# Reading an Antibody Interface, One Swap at a Time

The target is a bacterial SHSP domain-containing protein, and the binder is an antibody Fv made of a VH and a VL chain.

Target sequence: MEKERIKLSPDVCTYNSEDDKKLIIEVTIPGVKKEDIDLRLRDDAFTLSAPREDIEYTAGISLCCPVQADKTTAEYNNGLLRIEAPYKDFMENAVRVKVA

Starting binder, VH then VL, each chain numbered sequentially from its first residue: VH: QVQLQQSGAELVKPGASVKLSCKASGYSFTIPSFYWVKQRPGQGLEWIGEIITYSGKTNFNEKFKSKATLTVDKSSSTAYMQLSSLTSEDSAVYYCTRIFGFDYWGQGTLVTVSA VL: DIQMTQSPASLSVSVGETVTITCRASENKHGFLAWYQQKQGKSPQLLVYAVNKLADGVPSRFSGSGSGTQYSLKINSLQSEDFGSYYCQHLDLESSTFGGGTKLEIK

Predicted complex (target, then binder):
């Protein structure tokens, strides 16, 4: 049971890493303690809950291209949550075709 | 622009099964997941479940775990839902959709279960 | 599972009025809240996601808000095209629950 908080969508910015191998997601959540961030990711979407004393930041976005959720990292500094999610390898499911 | 095209209306007898399809088009890559929603005549929306395309993993509303089977064909970006042991309670429009901030809904498939 | 209690079940109002539709979640659970509009005989269409973000092409007379477990959709200055049914949806990465719906009718 937590205090009632006003729920707000934070600013979210997405772009590719320089080598185009990762999706970068930056979420601006000023005043949130690192330990209070609840970030959940699956290959095609993420959700975020980040409460502070008066508000709770909530976000949820489908990803345009699938990522490797199990290899995703996140870092939080000075109100900025930066998430690096590697894209799935296009050749991951490739099969060598036998040439007759 | 993404489109979800669903299969045509079904008229079926109680006790039978039916398999509905939902084909995604307009993606450059394989669509990552499909959601299914039920709406009985004059009633609200009810989430059935979802299937994640790359893994085949499913999440279900407990109410539908024994009623619905979800599968997906990655190469054609087509999802399927089989409804088994049909009763009049299963007469409804069934939608496929993508959610989490996107507005991609199929046109719906009417299933009518009639003795 | 989370339960979503949506009210009112129906409204009869005139063009130009302002209405508020509410949804109450049974608990404050991880995830977010969306709102949909459905015209008779049509698929639902997204209006609001992440509690208060408008979907593309949705007029600014629509707005969403939330506090604790209480969520609201507000429609200012109703237009004739706004009549239909409205649903809230709570969703996370593993589940989804719709509210019971609100039928908005012309008076």
């Amino acid at each position: 049971m937590e205090k009632e908080r006003i729920k707000l969508s934070p600013d979210v910015c997405t772009y590719n890493s320089e080598d185009d191998k990762k999706l970068i997601i930056e979420v601006t959540i000023p005043g949130v303690k690192k330990e209070d961030i609840d970030l959940r990711l699956r290959d095609d979407a993420f959700t975020l809950s980040a409460p502070r004393e008066d508000i709770e930041y909530t976000a949820g976005i489908s990803l345009c291209c699938p990522v490797q959720a199990d290899k995703t990292t996140a870092e939080y500094n000075n109100g900025l949550l930066r998430i690096e999610a590697p894209y799935k390898d296009f050749m991951e499911n490739a099969v060598r075709v036998k040439v007759a | 622009q993404v489109q979800l095209q669903q299969s045509g209306a079904e008229l079926v007898k109680p006790g039978a099964s039916v398999k509905l399809s939902c084909k995604a088009s307009g993606y450059s890559f394989t669509i990552p997941s499909f959601y299914w929603v039920k709406q009985r005549p004059g009633q609200g929306l009810e989430w059935i479940g979802e299937i994640i395309t790359y893994s085949g993993k499913t999440n279900f509303n407990e109410k539908f775990k024994s009623k619905a089977t979800l599968t997906v064909d990655k190469s054609s970006s087509t999802a399927y839902m089989q409804l088994s042991s049909l009763t009049s309670e299963d007469s409804a429009v069934y939608y496929c959709t993508r959610i989490f901030g996107f507005d991609y809904w199929g046109q719906g498939t009417l299933v009518t279960v009639s003795a | 599972d989370i339960q979503m209690t949506q009210s009112p079940a129906s409204l009869s109002v005139s063009v130009g009025e302002t209405v508020t539709i509410t949804c109450r979640a049974s608990e404050n659970k991880h995830g977010f809240l969306a709102w949909y509009q459905q015209k008779q005989g049509k698929s639902p269409q997204l209006l609001v996601y992440a509690v208060n973000k408008l979907a593309d092409g949705v007029p600014s007379r629509f707005s969403g808000s939330g506090s604790g477990t209480q969520y609201s959709l507000k429609i200012n200055s109703l237009q004739s095209e706004d009549f239909g049914s409205y649903y809230c949806q709570h969703l996370d990465l593993e589940s989804s629950t719709f509210g019971g719906g609100t039928k908005l009718e012309i008076k």

Everything below, structures and outcomes alike, is computed by a structure prediction model rather than measured, and may not reflect real binding.

## VH Ser33 to glutamine, VL Val51 to glutamine, VL Leu93 to aspartate

How would swapping VH serine 33 to glutamine, VL valine 51 to glutamine and VL leucine 93 to aspartate, all at once, change the interaction with the target? The reference, meaning the best design so far, is the starting binder. In it, Ser33 in CDR-H1 hydrogen-bonds to target Asp44, and Val51 in CDR-L2 packs against target Lys7. Leu93 in CDR-L3 reaches furthest, lying against target Arg40, Leu41, Arg42, Ala45, Phe46 and Thr47, while its backbone hydrogen-bonds to Arg42.

The swaps would weaken it, and by a large margin in the prediction. The model gives no trustworthy placement for the three new side chains, so their contacts can't be read. One plausible contributor is Asp93: a small charged group is a poor stand-in for leucine's greasy surface. The three swaps came together, though, so none can be blamed alone. The reference stays the starting binder.

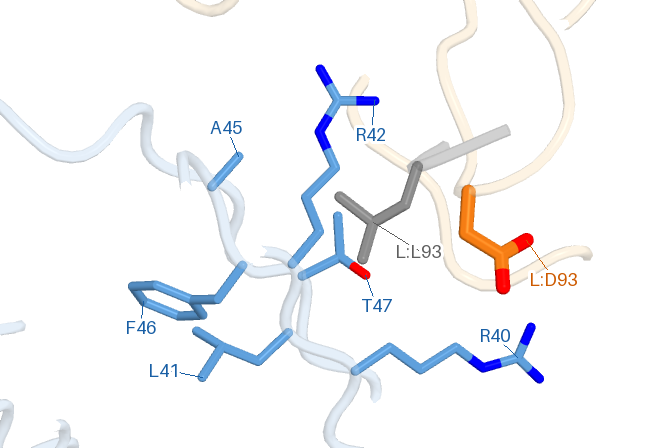
Close-up of VL Leu93 to aspartate, laid onto the earlier design's pose, with the old side chain gray, the new one orange and target residues Arg40, Leu41, Arg42, Ala45, Phe46 and Thr47 blue. Here and below, any dashes link polar atoms that lie close in one sampled model; the text follows the consensus of the predictions, so the two can differ.

## VH Ile99 to glycine, VL Ala50 to serine, VL Lys53 to arginine

Identify the impact on binding strength of swapping VH isoleucine 99 to glycine, VL alanine 50 to serine and VL lysine 53 to arginine. In the reference, Ile99 in CDR-H3 uses its backbone to hydrogen-bond to target Ser62. Ala50 in CDR-L2 does the same to target Ser9, and its neighbor Lys53 rests against Ser9.

Predicted binding strength increases, and this design becomes the reference. Arg53 now hydrogen-bonds to Ser9 and to the backbone of Pro10, and forms a salt bridge with Asp11. The Ser50 side chain hydrogen-bonds to the backbone of target Gly60, and the backbone of VL Gly31 picks up a bond to Thr58. On the heavy chain, Gly99 has little left to do with Ser62, and the neighboring Phe100 loses one of its backbone bonds there. The light-chain gains probably outweigh these losses, with arginine's positive charge suiting Asp11, but the share of each swap is unknown.

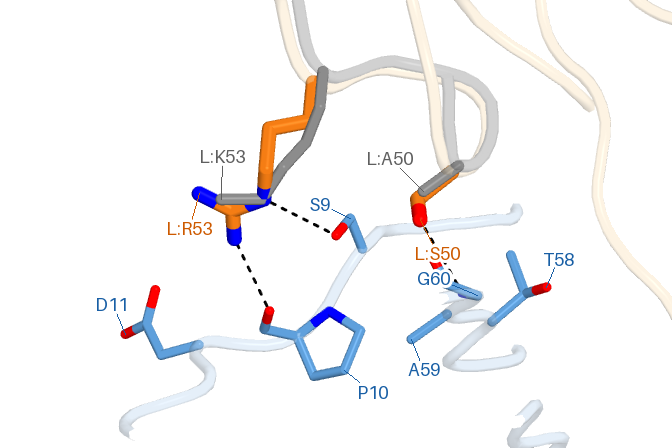
Close-up of VL Lys53 to arginine and VL Ala50 to serine, with target residues Ser9, Pro10, Asp11, Thr58, Ala59 and Gly60.

## VH Phe29 to leucine, VH Glu50 to glutamine

Does swapping VH phenylalanine 29 to leucine and VH glutamate 50 to glutamine improve complementarity at the interface? Phe29, in CDR-H1, packs against target Cys65. Glu50, in CDR-H2, holds a salt bridge with target Arg42.

Yes, predicted binding improves, and the reference moves to this design. That may surprise you, because the visible contacts shrink: Leu29 has no lasting contact with the target, and Gln50 has only a faint one with Arg42. The one listed gain is on the other chain, where VL Phe32 now also packs on target Ala59. The contacts don't really explain the improvement, and the two swaps can't be separated.

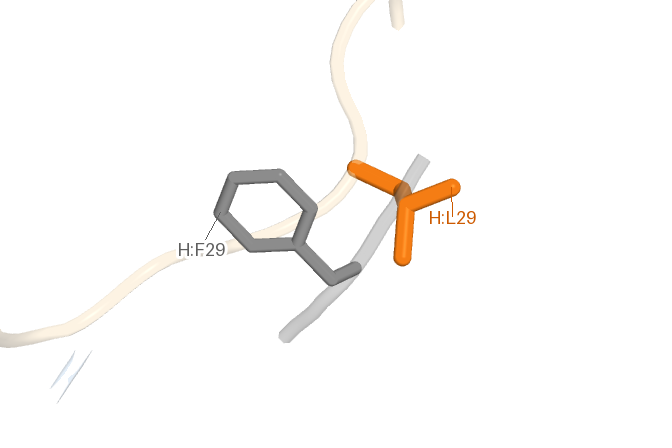
Close-up of VH Phe29 to leucine, with the old binder laid onto the new pose and no target residue close enough to be drawn.

## VL Gly31 to methionine

If VL glycine 31 were swapped to methionine, would it be worth keeping for binding purposes? Gly31 sits in CDR-L1 and has no side chain to offer; its backbone hydrogen-bonds to target Thr58.

No, binding is predicted to decline with it, so the reference stands. Met31 makes only glancing contact with Lys7 and Thr58. Next door, VL His30 loses its hydrogen bond to Thr47 and its packing on Thr47 and Leu48. The likely reason is size: a long side chain where there was none seems to disturb a neighbor that was well placed.

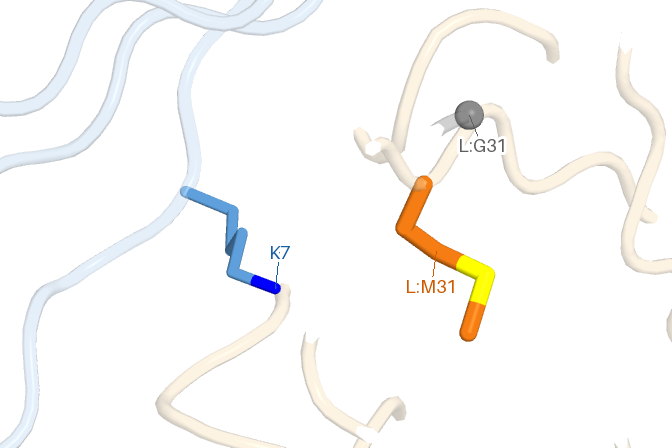
Close-up of VL Gly31 to methionine, with target residue Lys7.

## VH Tyr35 to phenylalanine

Classify the effect of swapping VH tyrosine 35 to phenylalanine on binding: increased, decreased or unchanged? Tyr35, in CDR-H1, hydrogen-bonds to target Arg42. The two side chains differ only by tyrosine's hydroxyl group.

Decreased, according to the prediction, and the reference is kept. Phe35 has no steady contact with the target. Since the hydroxyl is all that was removed, its lost hydrogen bond to Arg42 is the natural suspect.

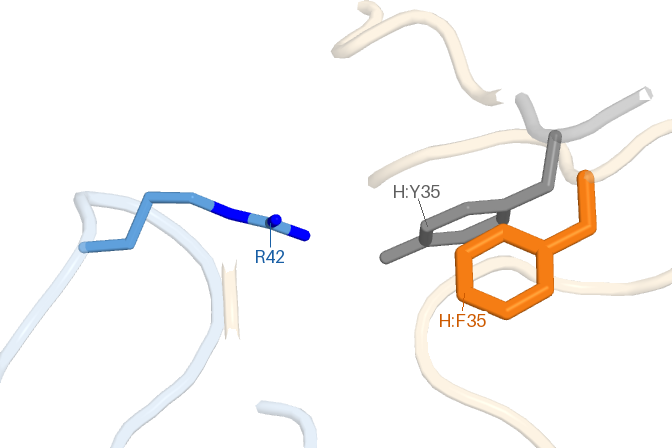
Close-up of VH Tyr35 to phenylalanine, with target residue Arg42.

## VH Gln50 to glutamate, VL His30 to tyrosine

What is the expected affinity change when VH glutamine 50 returns to glutamate and VL histidine 30 becomes tyrosine? Gln50 scarcely meets Arg42 in the reference. His30, in CDR-L1, is far busier: it hydrogen-bonds to target Asp38 and Thr47 and packs on Asp38, Arg40, Thr47 and Leu48.

A decrease, so the reference holds. Glu50 does recover its salt bridge with Arg42, yet Tyr30 keeps only the packing on Arg40. The bulkier tyrosine probably can't settle where histidine did, and the regained salt bridge doesn't make up for it, although the pair was never split.

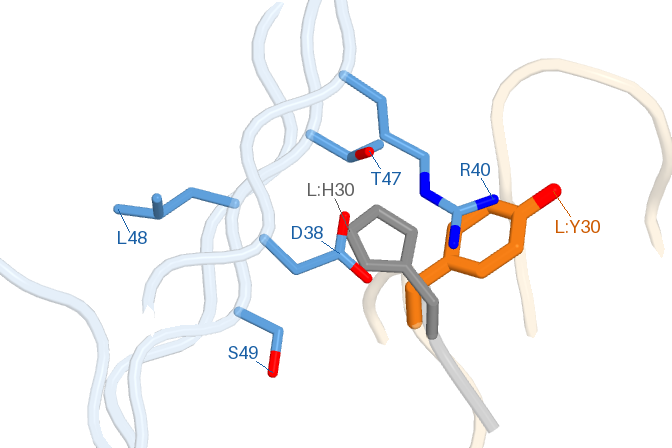
Close-up of VL His30 to tyrosine, with target residues Asp38, Arg40, Thr47, Leu48 and Ser49.

## VL Arg53 to histidine, VL Asp92 to glycine

How would swapping VL arginine 53 to histidine and VL aspartate 92 to glycine change the interaction? Arg53 hydrogen-bonds to Ser9 and to the backbones of Ser9 and Pro10, and pairs its charge with Asp11. Asp92, in CDR-L3, has no steady contact with the target.

Together they would weaken it greatly, the model predicts, and the reference is unchanged. His53 loses every one of those contacts, and Gly92 touches nothing, as Asp92 did before it. VL Phe32 also lets go of Ala59, while the backbone of Ser50 gains a bond to Ser9. Histidine is shorter than arginine and less reliably charged, which may be why it fails to hold this loop, but a part for position 92 can't be excluded.

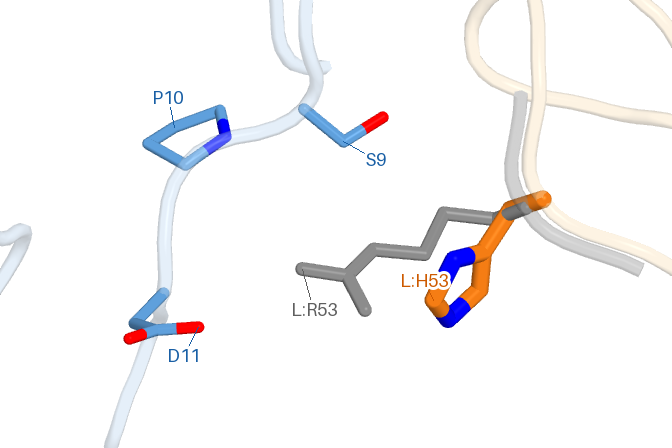
Close-up of VL Arg53 to histidine, with target residues Ser9, Pro10 and Asp11.

## VL His30 to glutamate, VL Phe32 to tyrosine, VL Arg53 to lysine

Identify the impact of swapping VL histidine 30 to glutamate, VL phenylalanine 32 to tyrosine and VL arginine 53 to lysine. His30 has its bonds and packing around Asp38 and Thr47, Phe32 packs on Ala59 and Gly60, and Arg53 grips the Ser9 to Asp11 loop.

Predicted binding strength decreases sharply, leaving the reference in place. No reliable pose emerges for the new side chains. Glutamate's negative charge would sit poorly near Asp38, which is one possible reason, but three swaps are tangled here.

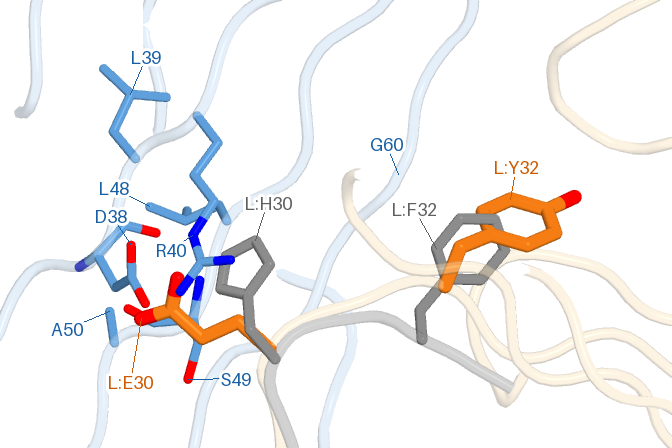
Close-up of VL His30 to glutamate and VL Phe32 to tyrosine, laid onto the earlier design's pose, with target residues Asp38, Leu39, Arg40, Leu48, Ser49, Ala50 and Gly60.

## VH Tyr54 to proline, VL Val51 to isoleucine, VL Leu93 to valine

Does swapping VH tyrosine 54 to proline, VL valine 51 to isoleucine and VL leucine 93 to valine improve complementarity? Tyr54, in CDR-H2, packs on target Lys88 and Phe90. Val51 packs on Lys7 and Thr58, and Leu93 still covers the stretch from Arg40 to Thr47.

No, binding is predicted to worsen by a wide margin, and the reference remains. The new side chains have no dependable placement. Valine is smaller than leucine and proline lacks tyrosine's aromatic ring, so lost packing is a fair guess, with no way to apportion it.

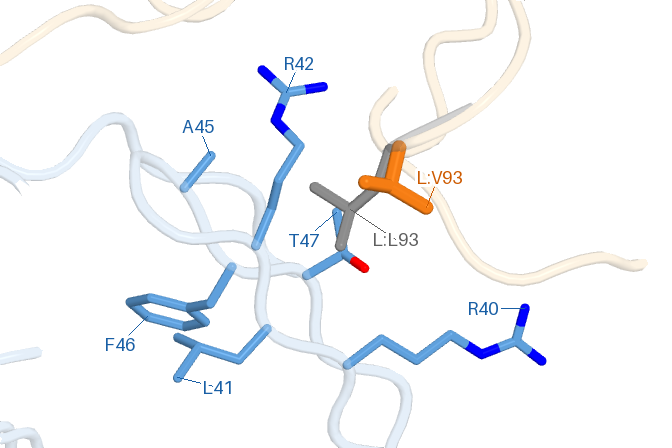
Close-up of VL Leu93 to valine, laid onto the earlier design's pose, with target residues Arg40, Leu41, Arg42, Ala45, Phe46 and Thr47.

## VH Tyr35 to phenylalanine, VH Tyr54 to threonine, VL Asp92 to leucine

If VH tyrosine 35 became phenylalanine, VH tyrosine 54 threonine and VL aspartate 92 leucine, would the set be worth keeping? Tyr35 bonds to Arg42, Tyr54 packs on Lys88 and Phe90, and Asp92 touches nothing steadily.

No, predicted binding declines a great deal, and the reference carries on. Again the new contacts can't be read. You have already seen the Tyr35 swap cost binding by itself, so it probably contributes; what the other two add is unclear.

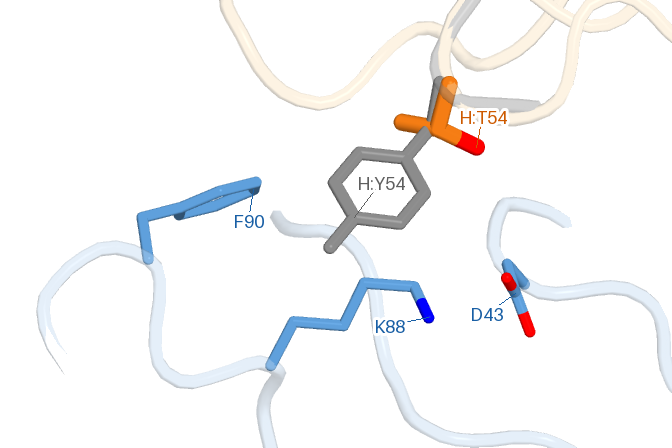
Close-up of VH Tyr54 to threonine, laid onto the earlier design's pose, with target residues Asp43, Lys88 and Phe90.

## VL Gly31 to aspartate

Classify the effect of swapping VL glycine 31 to aspartate: increased, decreased or unchanged? Gly31's contribution is still its backbone hydrogen bond to Thr58.

Decreased, the model expects, so the reference is retained. Asp31 actually keeps that backbone bond. The damage appears next door, where His30 loses its hydrogen bonds to Asp38 and Thr47 and its packing on Asp38. As with methionine, adding a side chain at 31 seems to unsettle His30.

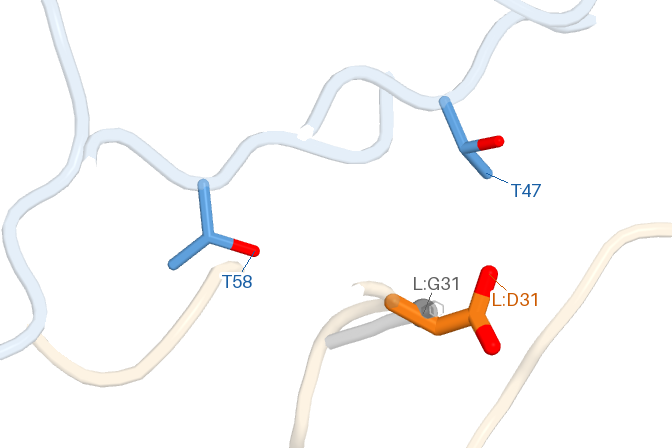
Close-up of VL Gly31 to aspartate, with target residues Thr47 and Thr58.

## VL His30 to glutamate

What is the expected affinity change for VL histidine 30 to glutamate, now on its own? At stake are the hydrogen bonds to Asp38 and Thr47 and the packing on Asp38, Arg40, Thr47 and Leu48.

A large decrease, and the reference stays. Glu30 has no confident placement, but this single swap is enough to undo the predicted binding. Repulsion between its negative charge and Asp38 is a reasonable explanation.

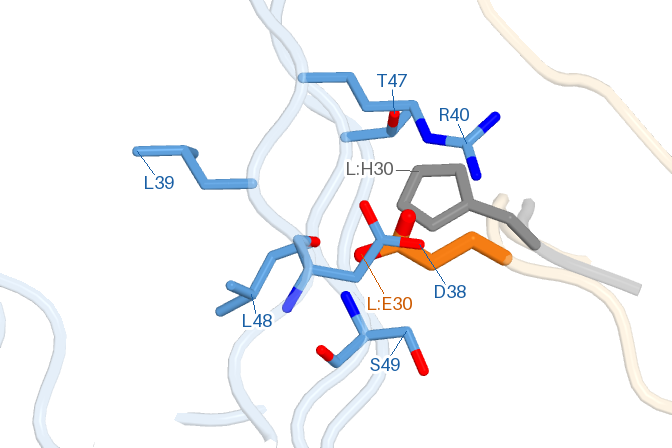
Close-up of VL His30 to glutamate, laid onto the earlier design's pose, with target residues Asp38, Leu39, Arg40, Thr47, Leu48 and Ser49.

## VH Tyr54 to phenylalanine, VL His30 to aspartate

How would swapping VH tyrosine 54 to phenylalanine and VL histidine 30 to aspartate change the interaction? Tyr54 packs on Lys88 and Phe90, and His30 keeps its cluster around Asp38 and Thr47.

They would weaken it badly, by the model's estimate, and the reference doesn't move. The new poses are unreliable. Asp30 brings the same charge problem as glutamate, so it is the likelier culprit, though Phe54 was not tested apart.

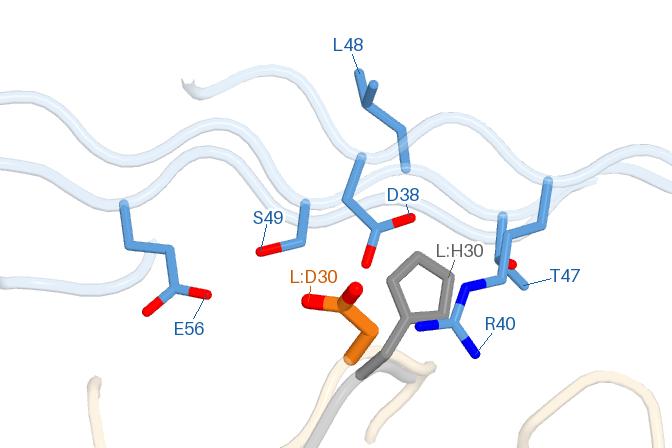
Close-up of VL His30 to aspartate, laid onto the earlier design's pose, with target residues Asp38, Arg40, Thr47, Leu48, Ser49 and Glu56.

## VH Pro32 to arginine

Identify the impact of swapping VH proline 32 to arginine. Pro32, in CDR-H1, packs on target Asp44.

Predicted binding strength is essentially unaffected, and the reference keeps its proline. Arg32 packs on Ser62 instead of Asp44. One modest contact replaces another, which would fit a flat result.

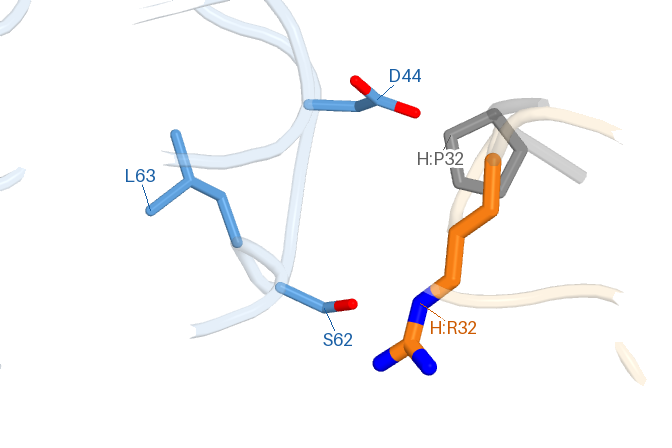
Close-up of VH Pro32 to arginine, with target residues Asp44, Ser62 and Leu63.

## VH Phe100 to leucine

Does swapping VH phenylalanine 100 to leucine improve complementarity? Phe100, in CDR-H3, packs on target Ala45, Thr47, Gly60 and Ser62, and its backbone hydrogen-bonds to Ser62.

Yes, binding is predicted to improve, and this design becomes the reference. Leu100 keeps the backbone bond and the packing on Ala45 and Gly60, but gives up Thr47 and Ser62, and VL Gly31 loses its bond to Thr58. Fewer contacts don't explain a gain; perhaps the smaller side chain simply fits with less crowding.

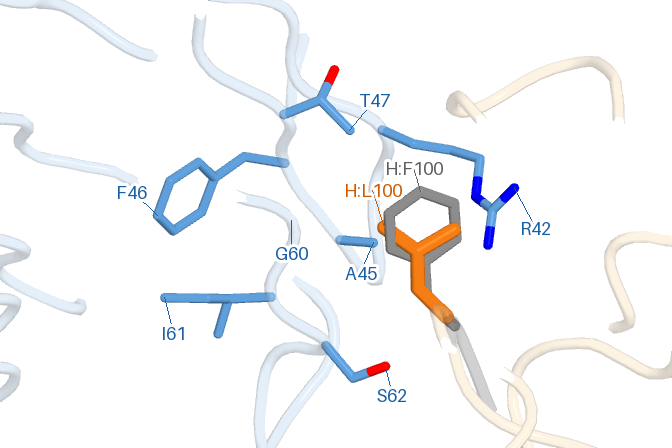
Close-up of VH Phe100 to leucine, with target residues Arg42, Ala45, Phe46, Thr47, Gly60, Ile61 and Ser62.

## The best design

The last reference is the overall best, and it is predicted to bind far better than the starting binder. It carries leucine 29, glutamine 50, glycine 99 and leucine 100 in VH, and serine 50 and arginine 53 in VL.

Final binder, VH then VL: VH: QVQLQQSGAELVKPGASVKLSCKASGYSLTIPSFYWVKQRPGQGLEWIGQIITYSGKTNFNEKFKSKATLTVDKSSSTAYMQLSSLTSEDSAVYYCTRGLGFDYWGQGTLVTVSA VL: DIQMTQSPASLSVSVGETVTITCRASENKHGFLAWYQQKQGKSPQLLVYSVNRLADGVPSRFSGSGSGTQYSLKINSLQSEDFGSYYCQHLDLESSTFGGGTKLEIK

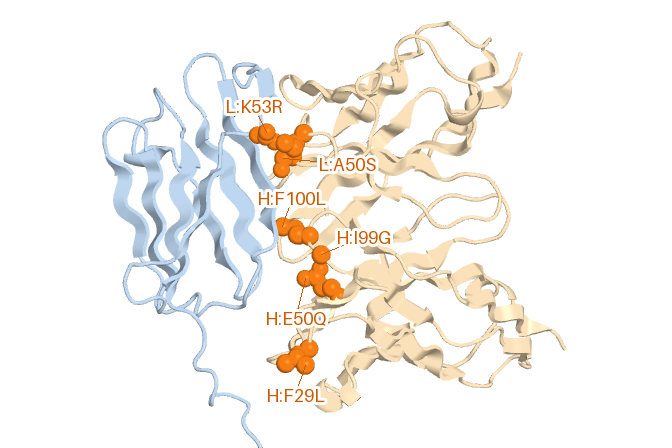
The whole final complex, target pale blue and binder pale orange, with the side chains that differ from the start shown as orange spheres.

## What this target wants from a binder

The predictions favor a light chain that does much of the work. At VL 30, keep histidine, which serves Asp38 and Thr47 together; glutamate alone is very costly, and aspartate and tyrosine also fared poorly in company. At VL 31, keep glycine, since both side chains tried there disturbed His30. At VL 53, a long, positively charged arginine suits the Ser9 to Asp11 loop, although every test there included other swaps. At VL 93, leucine matches the broad surface from Arg40 to Thr47, and both sets that replaced it fell far behind.

On the heavy chain, position 35 wants tyrosine's hydroxyl near Arg42. Position 100 favors leucine over phenylalanine. Position 32 is forgiving, and the salt bridge from position 50 looks dispensable, though it was never tested alone. Tyr54 is best left in place for now: every set that changed it did much worse, but never by itself.

Above all, avoid acidic side chains near Asp38, avoid bulk beside His30, and don't judge a swap by counting contacts, because two of the predicted improvements came with fewer obvious ones.